# A nanobody against a halobacterial CBS domain protein

The starting design is a nanobody that rests all three CDR loops on a CBS domain-containing protein from Halobacteria.

Target sequence: MMDIFVARLMSSDVRTVSPDTLVENAAQIMLEHDIGSVVVVDEENQLVGILTTTDFVKIVAEQKPKDQTPVSKYMSTNCITASAQDSIEDVAHSMIEHGFHHMPVVNDEEGVIGMITTTDLTAYLSDSSSVSISN

Starting nanobody: QVQLQESGGGLVQAGGSLRLSCAASGYTGIFYEMGWYRQAPGKEREFVAAITSSGVPVYADSVKGRFTISRDNAKNTVYLQMNSLKPEDTAVYYCAAYRDKRLTPDYWGQGTQVTVSS

Modelled complex:
């Protein structure tokens, strides 16, 4: 009986920003690292929110001074998180249920310790296991 | 060329402790994940514990709270502190290492016997 844990598939080099970070700087980080989200943390590395590419559609549609708008204004604060000990099956179900593609990985002592994404789950499915093409 | 060498196995009384070590040679990087599996006679090999290069541990339910995994990245070495040992912990313990996010280990050790007597 083999359990695959979040710890194996998560990215430990998660990109974080503060709530005061400007959305243009967050966008630059996302472009530079080719990532779809950044995690917003406080000074103790505790999760405050997440900002995703979808949020930038709203930022552009509503306005405006992206060089004056902090991420805290547009970030999602009702985040669904994972633990390193969680199974990837449970994480996948949670992503489907809530429509999320990115889940911060947290623990009580350290705060944000990583990120798990649908891309991480896809990489797992492609490793030496059978890969189903849309049948 | 890459070799994993386990040590620290042996015979111990129930309730006792052992510390397993596994040192890697022939690999110049830091393994993404190192861990321990075990196999009792007539049973399938089962996961025990693993730890990522950033120090995030995970454990099988049967050992959680009794076993502690740790690693020294500079030595490419993983340790398993086994406390409160039970006869059902009797098995060959195998070290395993992953170069990256893979379904199965890239390298296995030869195994070290742990025997827990009542």

All structures and binding changes here are computed predictions, not observations. Numbering is sequential along each chain, and residues belong to the nanobody unless marked as the target's.

Tyr32, Glu33, Tyr98 and the backbone of Leu103 gather around target Arg8. CDR2 covers target Ala7, Met10, Gln85 and Ile113, framework Phe47 lies against target Phe5, and CDR3 reaches target Ile4, Leu9 and Tyr124. This design is our first lead, and each variant is made from the current lead.

## CDR2 beside target Ala7

Thr52 rests on target Ala7, and Ser54 grazes target Ser12. Should T52L with S54A count as a gain in binding? No, the predicted loss is large, with no reliable bound position. Leucine may fit poorly here, though the serine's hydroxyl is lost too.

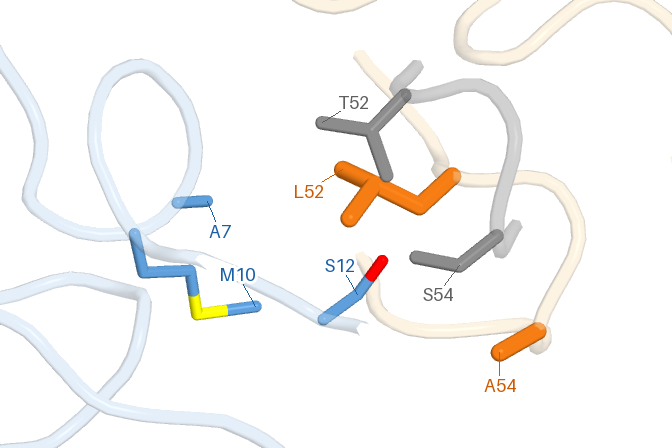
T52L and S54A near target Ala7, Met10 and Ser12, with old side chains gray, new ones orange and target residues blue. Here and below, any dashes link polar atoms that lie close in one sampled model; the discussion ignores those that don't recur across predictions.

Good or bad for binding: T52V at the same contact, with R102K where arginine brushes target Arg8? Neither, by prediction, so the lead stays. Val52 only skims target Ala7 and Arg8, while the Lys102 backbone hydrogen-bonds to that arginine. Valine may be tolerated because it shares threonine's shape.

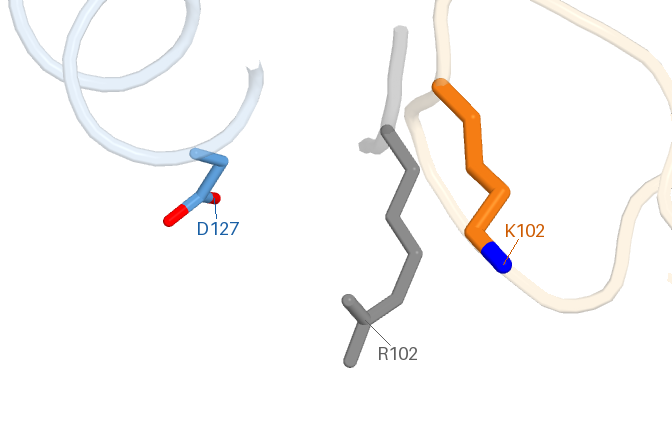
R102K beside target Asp127.

## The loops around target Arg8 and Leu9

Tyr32 and Tyr98 hydrogen-bond to target Arg8, Glu33 forms a salt bridge with it, and Leu103 touches target Ile4 and Tyr124. How should Y32F, E33K, Y98F and L103W together rank against the current lead? Far below it in predicted binding, with no dependable pose. Placing lysine beside a positive arginine is a likely cause, though nothing isolates it.

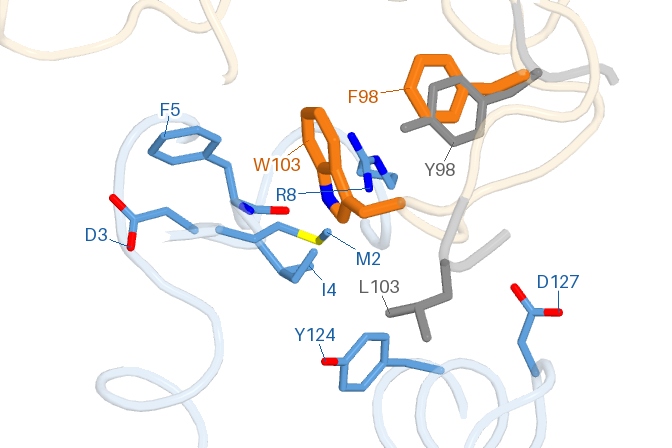
L103W and Y98F overlaid on the lead's pose, with target Met2, Asp3, Ile4, Phe5, Arg8, Tyr124 and Asp127.

Tyr32 and Lys101 bond to the backbone at target Arg8 and Leu9 respectively, Arg102 makes slight contact, and Asp100 has no steady partner. Does the binder attach better after Y32E, D100Y, K101R and R102S? No, it is predicted to attach far less well. No trustworthy pose emerges, so contacts cannot tell us why.

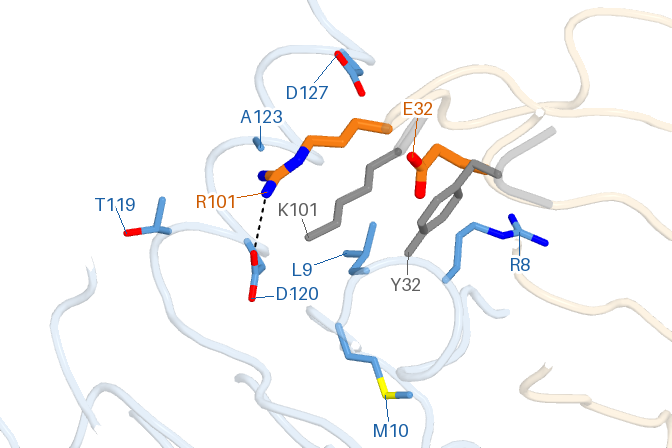
K101R and Y32E with target Arg8, Leu9, Met10, Thr119, Asp120, Ala123 and Asp127.

Now take Y32H, K101R and R102K at three of those positions, plus V58T where valine lies on target Phe5 and Gln85. Is this a gain in binding? Yes, a gain is predicted, and all four substitutions are carried forward.

Arg101 keeps the bond to target Leu9, extends along target Met10 and Ser11, and forms a salt bridge with target Asp120. His32 keeps tyrosine's hydrogen bond without its packing, Thr58 keeps valine's partners, and Lys102 makes only glancing contact. Leu103 gains target Leu9 but loses its backbone bond to target Arg8. Arginine's broad, charged tip plausibly helps, but it cannot take sole credit, and it does not rescue the previous variant.

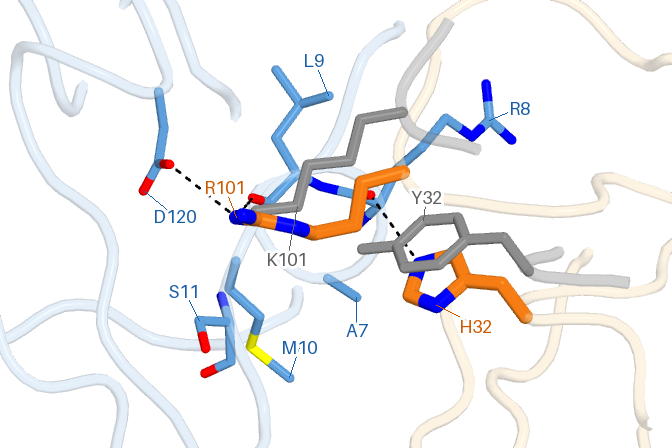
K101R and Y32H with target Ala7 through Ser11 and Asp120.

## CDR2 and its neighbors

Val56 lies against target Met10 and Ile113, and Thr58 against target Phe5 and Gln85. Are V56W and T58D good or bad for binding? Very bad, in a prediction that yields no settled pose. Tryptophan may be too bulky, and burying aspartate against an aromatic ring is probably costly.

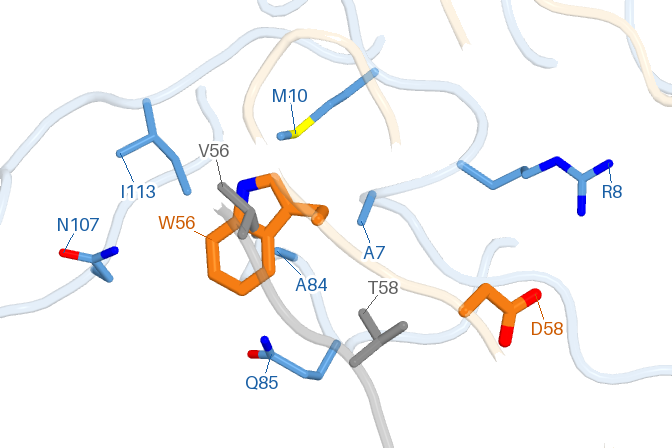
V56W and T58D with target Ala7, Arg8, Met10, Ala84, Gln85, Asn107 and Ile113.

Glu33 pairs with target Arg8, Thr52 and Ser54 sit by target Ala7 and Ser12, and the Tyr59 backbone bonds to target Gln85. Where does a variant with E33T, T52V, S54G and Y59E rank? Far below the current lead in computed binding, and it cannot be placed reliably. Since T52V is tolerated in an earlier variant, suspicion falls on the others, especially removal of the salt bridge.

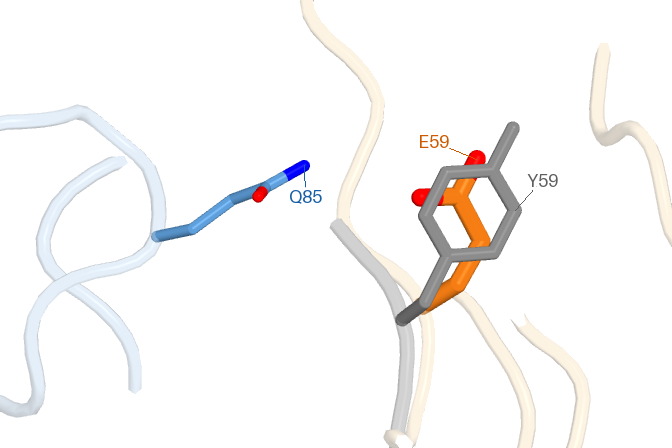
Y59E beside target Gln85.

## CDR3 from target Arg8 to Tyr124

Glu33 and, faintly, Ala50 touch target Arg8, Arg101 reaches target Asp120, and Leu103 nestles among target Ile4, Leu9 and Tyr124. Does attachment improve with E33Y, A50L, R101Y and L103I? No, modelled attachment is much weaker and the pose uncertain. Removing the charges behind both salt bridges could explain this.

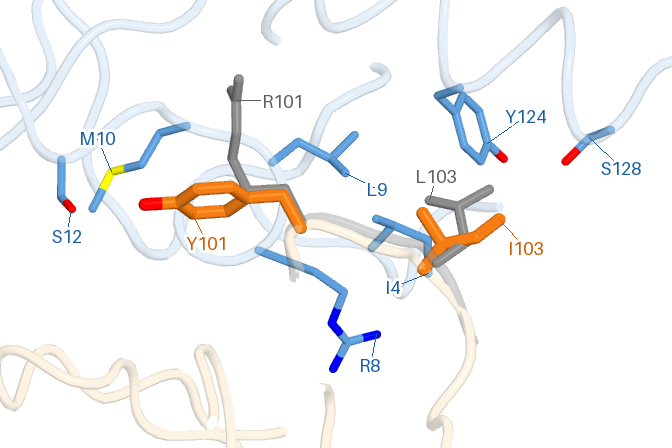
R101Y and L103I overlaid on the lead's pose, with target Ile4, Arg8, Leu9, Met10, Ser12, Tyr124 and Ser128.

Tyr98 bonds to and leans on target Arg8, while Leu103 fills that hydrophobic patch. Should we expect a gain from Y98E with L103M? No, a large loss is predicted, without a clear pose. Glutamate looks like a natural partner for arginine, but it may crowd negative charge near Glu33, and flexible methionine may fit less snugly than leucine.

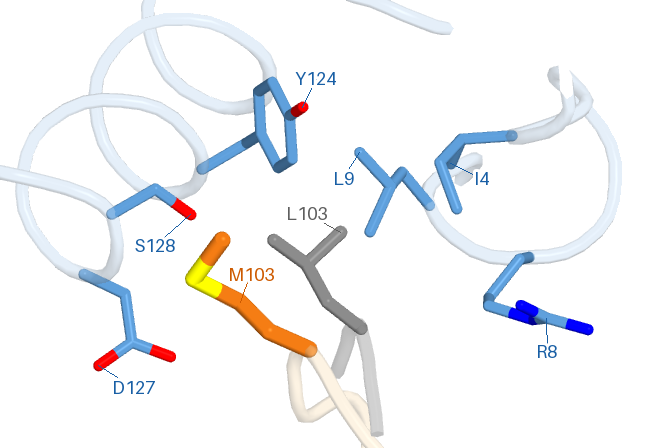
L103M overlaid on the lead's pose, with target Ile4, Arg8, Leu9, Tyr124, Asp127 and Ser128.

His32 and Arg101 bond to the target's backbone, while Ala50 and Lys102 graze target Arg8. Good or bad: H32Q, A50P, R101W and K102D? Bad, by a wide predicted margin, and no convincing complex forms. Tryptophan cannot replace arginine's salt bridge, and proline may distort the start of CDR2.

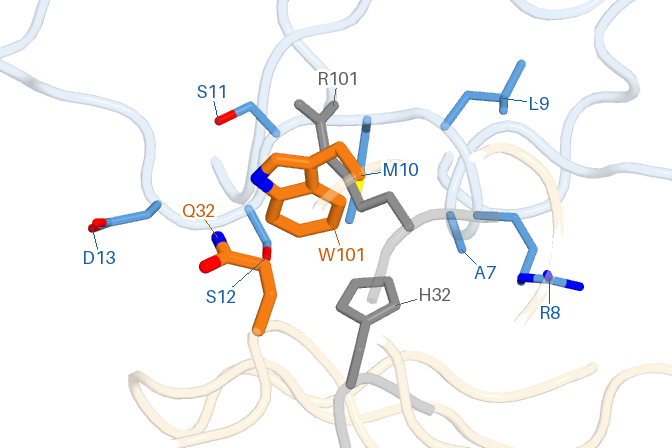
R101W and H32Q with target Ala7 through Asp13.

## The edge near target Gln85

Pro57 only brushes target Gln85. How should P57H alone rank against the current lead? Below it in predicted binding. The backbones of His57 and Leu103 gain bonds to target Gln85 and Arg8 respectively, but Val56 loses target Ile113 and Lys64 loses target Gln85. Rigid proline may hold CDR2 in shape, and that seems worth more than the added bonds.

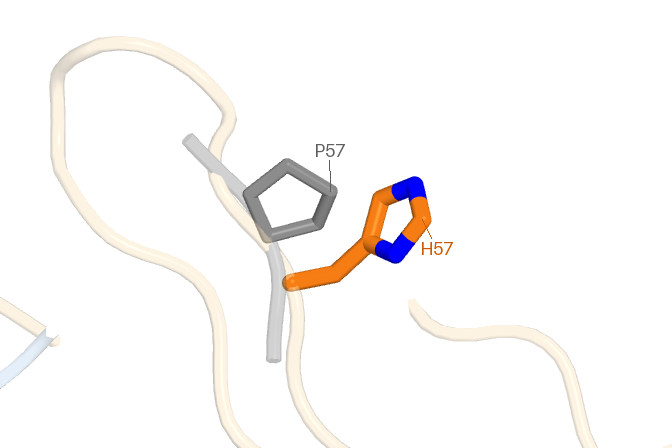
P57H, with no target residue near enough to be drawn.

His32 bonds to target Arg8 and Thr58 touches target Phe5 and Gln85, while Ile30 and Pro105 lack steady contacts. Does the binder hold on better with I30T, H32E, T58V and P105V? No, its predicted hold is far weaker, with no reliable pose. Valine at 58 is accommodated in the starting design, so glutamate at 32 or altered loop shape seems more likely responsible.

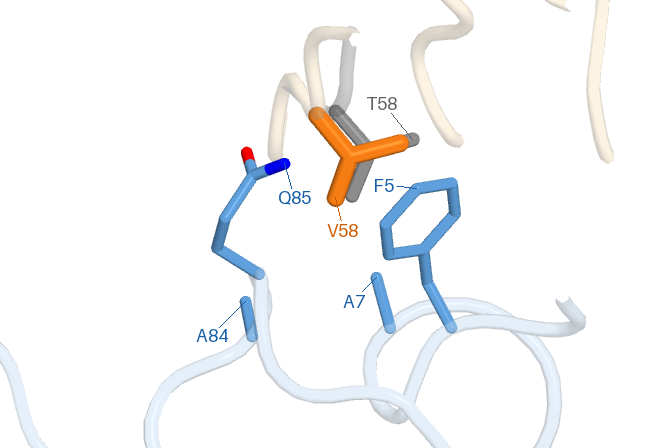
T58V with target Phe5, Ala7, Ala84 and Gln85.

## Packing along the target's N-terminal stretch

Tyr98 offers target Arg8 both a hydrogen bond and a surface to lie on. Is Y98L a gain-of-binding variant? Yes, it is predicted to bind better and becomes the current lead. Leu98 keeps the packing without the bond, and the Leu103 backbone bonds to target Arg8 again. The smaller side chain may let that arginine settle among its other partners.

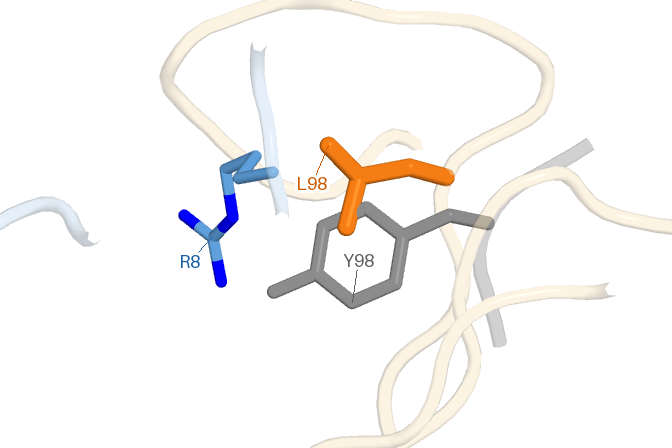
Y98L beside target Arg8.

Leu98 now flanks target Arg8, and Arg101 spans target Leu9, Met10, Ser11 and Asp120. Are L98M and R101S good or bad? Very bad for computed binding, leaving the pose unresolved. Serine lacks arginine's reach and charge, which probably matters, though methionine may contribute.

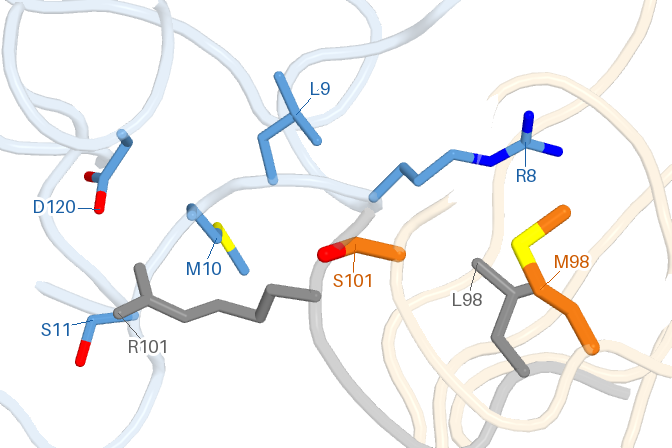
R101S and L98M with target Arg8 through Ser11 and Asp120.

Thr52 sits on target Ala7, and Thr104 scarcely reaches target Arg8. Where would you rank T52I with T104Y? Above the current lead, the prediction says, so both are kept. Ile52 maintains the contact with target Ala7, and Tyr104 lies against target Met2 and Ile4. The added hydrophobic contact is a plausible reason, although neither substitution is tested alone.

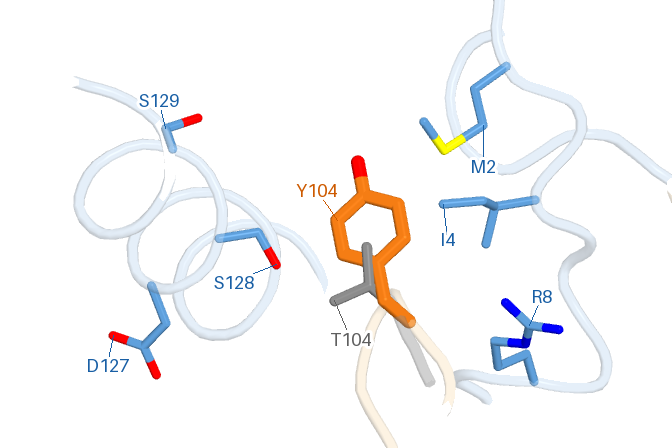
T104Y with target Met2, Ile4, Arg8, Asp127, Ser128 and Ser129.

His32 and Leu98 meet target Arg8, Ile52 covers target Ala7, and Leu103 touches target Ile4, Leu9, Tyr124 and Ser128. Is attachment better after H32D, I52T, L98Q and L103I? No, it is predicted to be far poorer, with no well-defined pose. Lost hydrophobic packing may be to blame, as may another acid at 32.

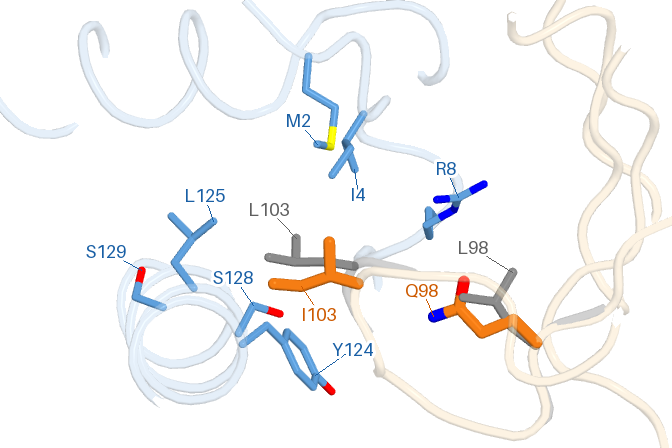
L103I and L98Q overlaid on the lead's pose, with target Met2, Ile4, Arg8, Tyr124, Leu125, Ser128 and Ser129.

With Ile52 on target Ala7 and Tyr104 on target Met2 and Ile4, do I52Y and Y104P bring a gain? No, they bring a large predicted loss. Tyr52 touches target Ala7 and Arg8, but Pro104 has no steady contact. Target Arg8 loses packing from Glu33 and a hydrogen bond from Tyr37, and Val56 parts from target Ile113. The new ring may disturb its neighbors while proline leaves a hydrophobic patch uncovered.

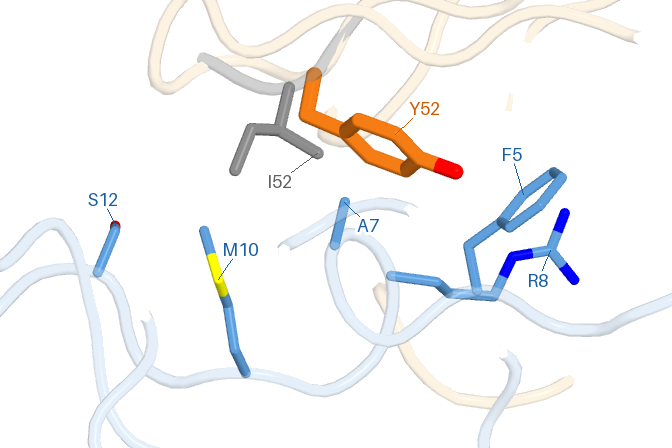
I52Y with target Phe5, Ala7, Arg8, Met10 and Ser12.

## The whole interface

The best design carries Y32H, T52I, V58T, Y98L, K101R, R102K and T104Y. It is predicted to bind far better than the start, with a confidently modelled interface.

Final nanobody: QVQLQESGGGLVQAGGSLRLSCAASGYTGIFHEMGWYRQAPGKEREFVAAIISSGVPTYADSVKGRFTISRDNAKNTVYLQMNSLKPEDTAVYYCAALRDRKLYPDYWGQGTQVTVSS

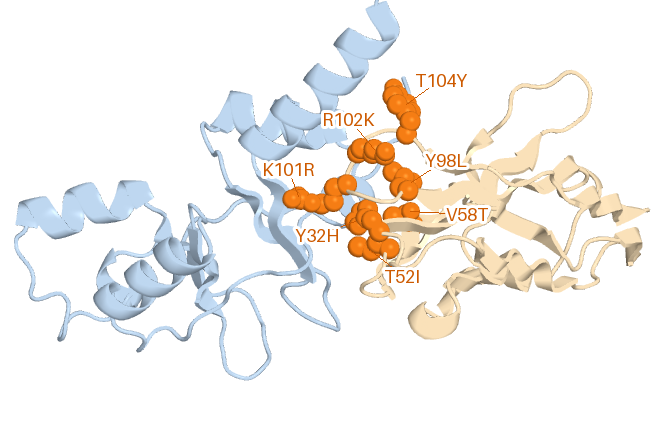
The final complex, with the target pale blue, the binder pale orange and side chains that differ from the start as orange spheres.

The predictions favor surrounding target Arg8 with an acid at 33, hydrogen bonds from His32, Tyr37 and the backbone at 103, and leucine at 98, the only substitution to improve the design on its own. They also favor arginine at 101 to reach target Asp120, and leucine at 103 with tyrosine at 104 to cover the hydrophobic surface around target Ile4. In CDR2 they favor compact, beta-branched side chains at 52, 56 and 58, with proline at 57. Phe47 against target Phe5, and Tyr59 and Lys64 at target Gln85, complete the interface.

The predictions argue against removing the charges at 33 or 101, placing acids at 32, 58 or 98, putting large rings at 52 or 56, and replacing Leu103. These warnings come from variants with several substitutions, so each remains an inference.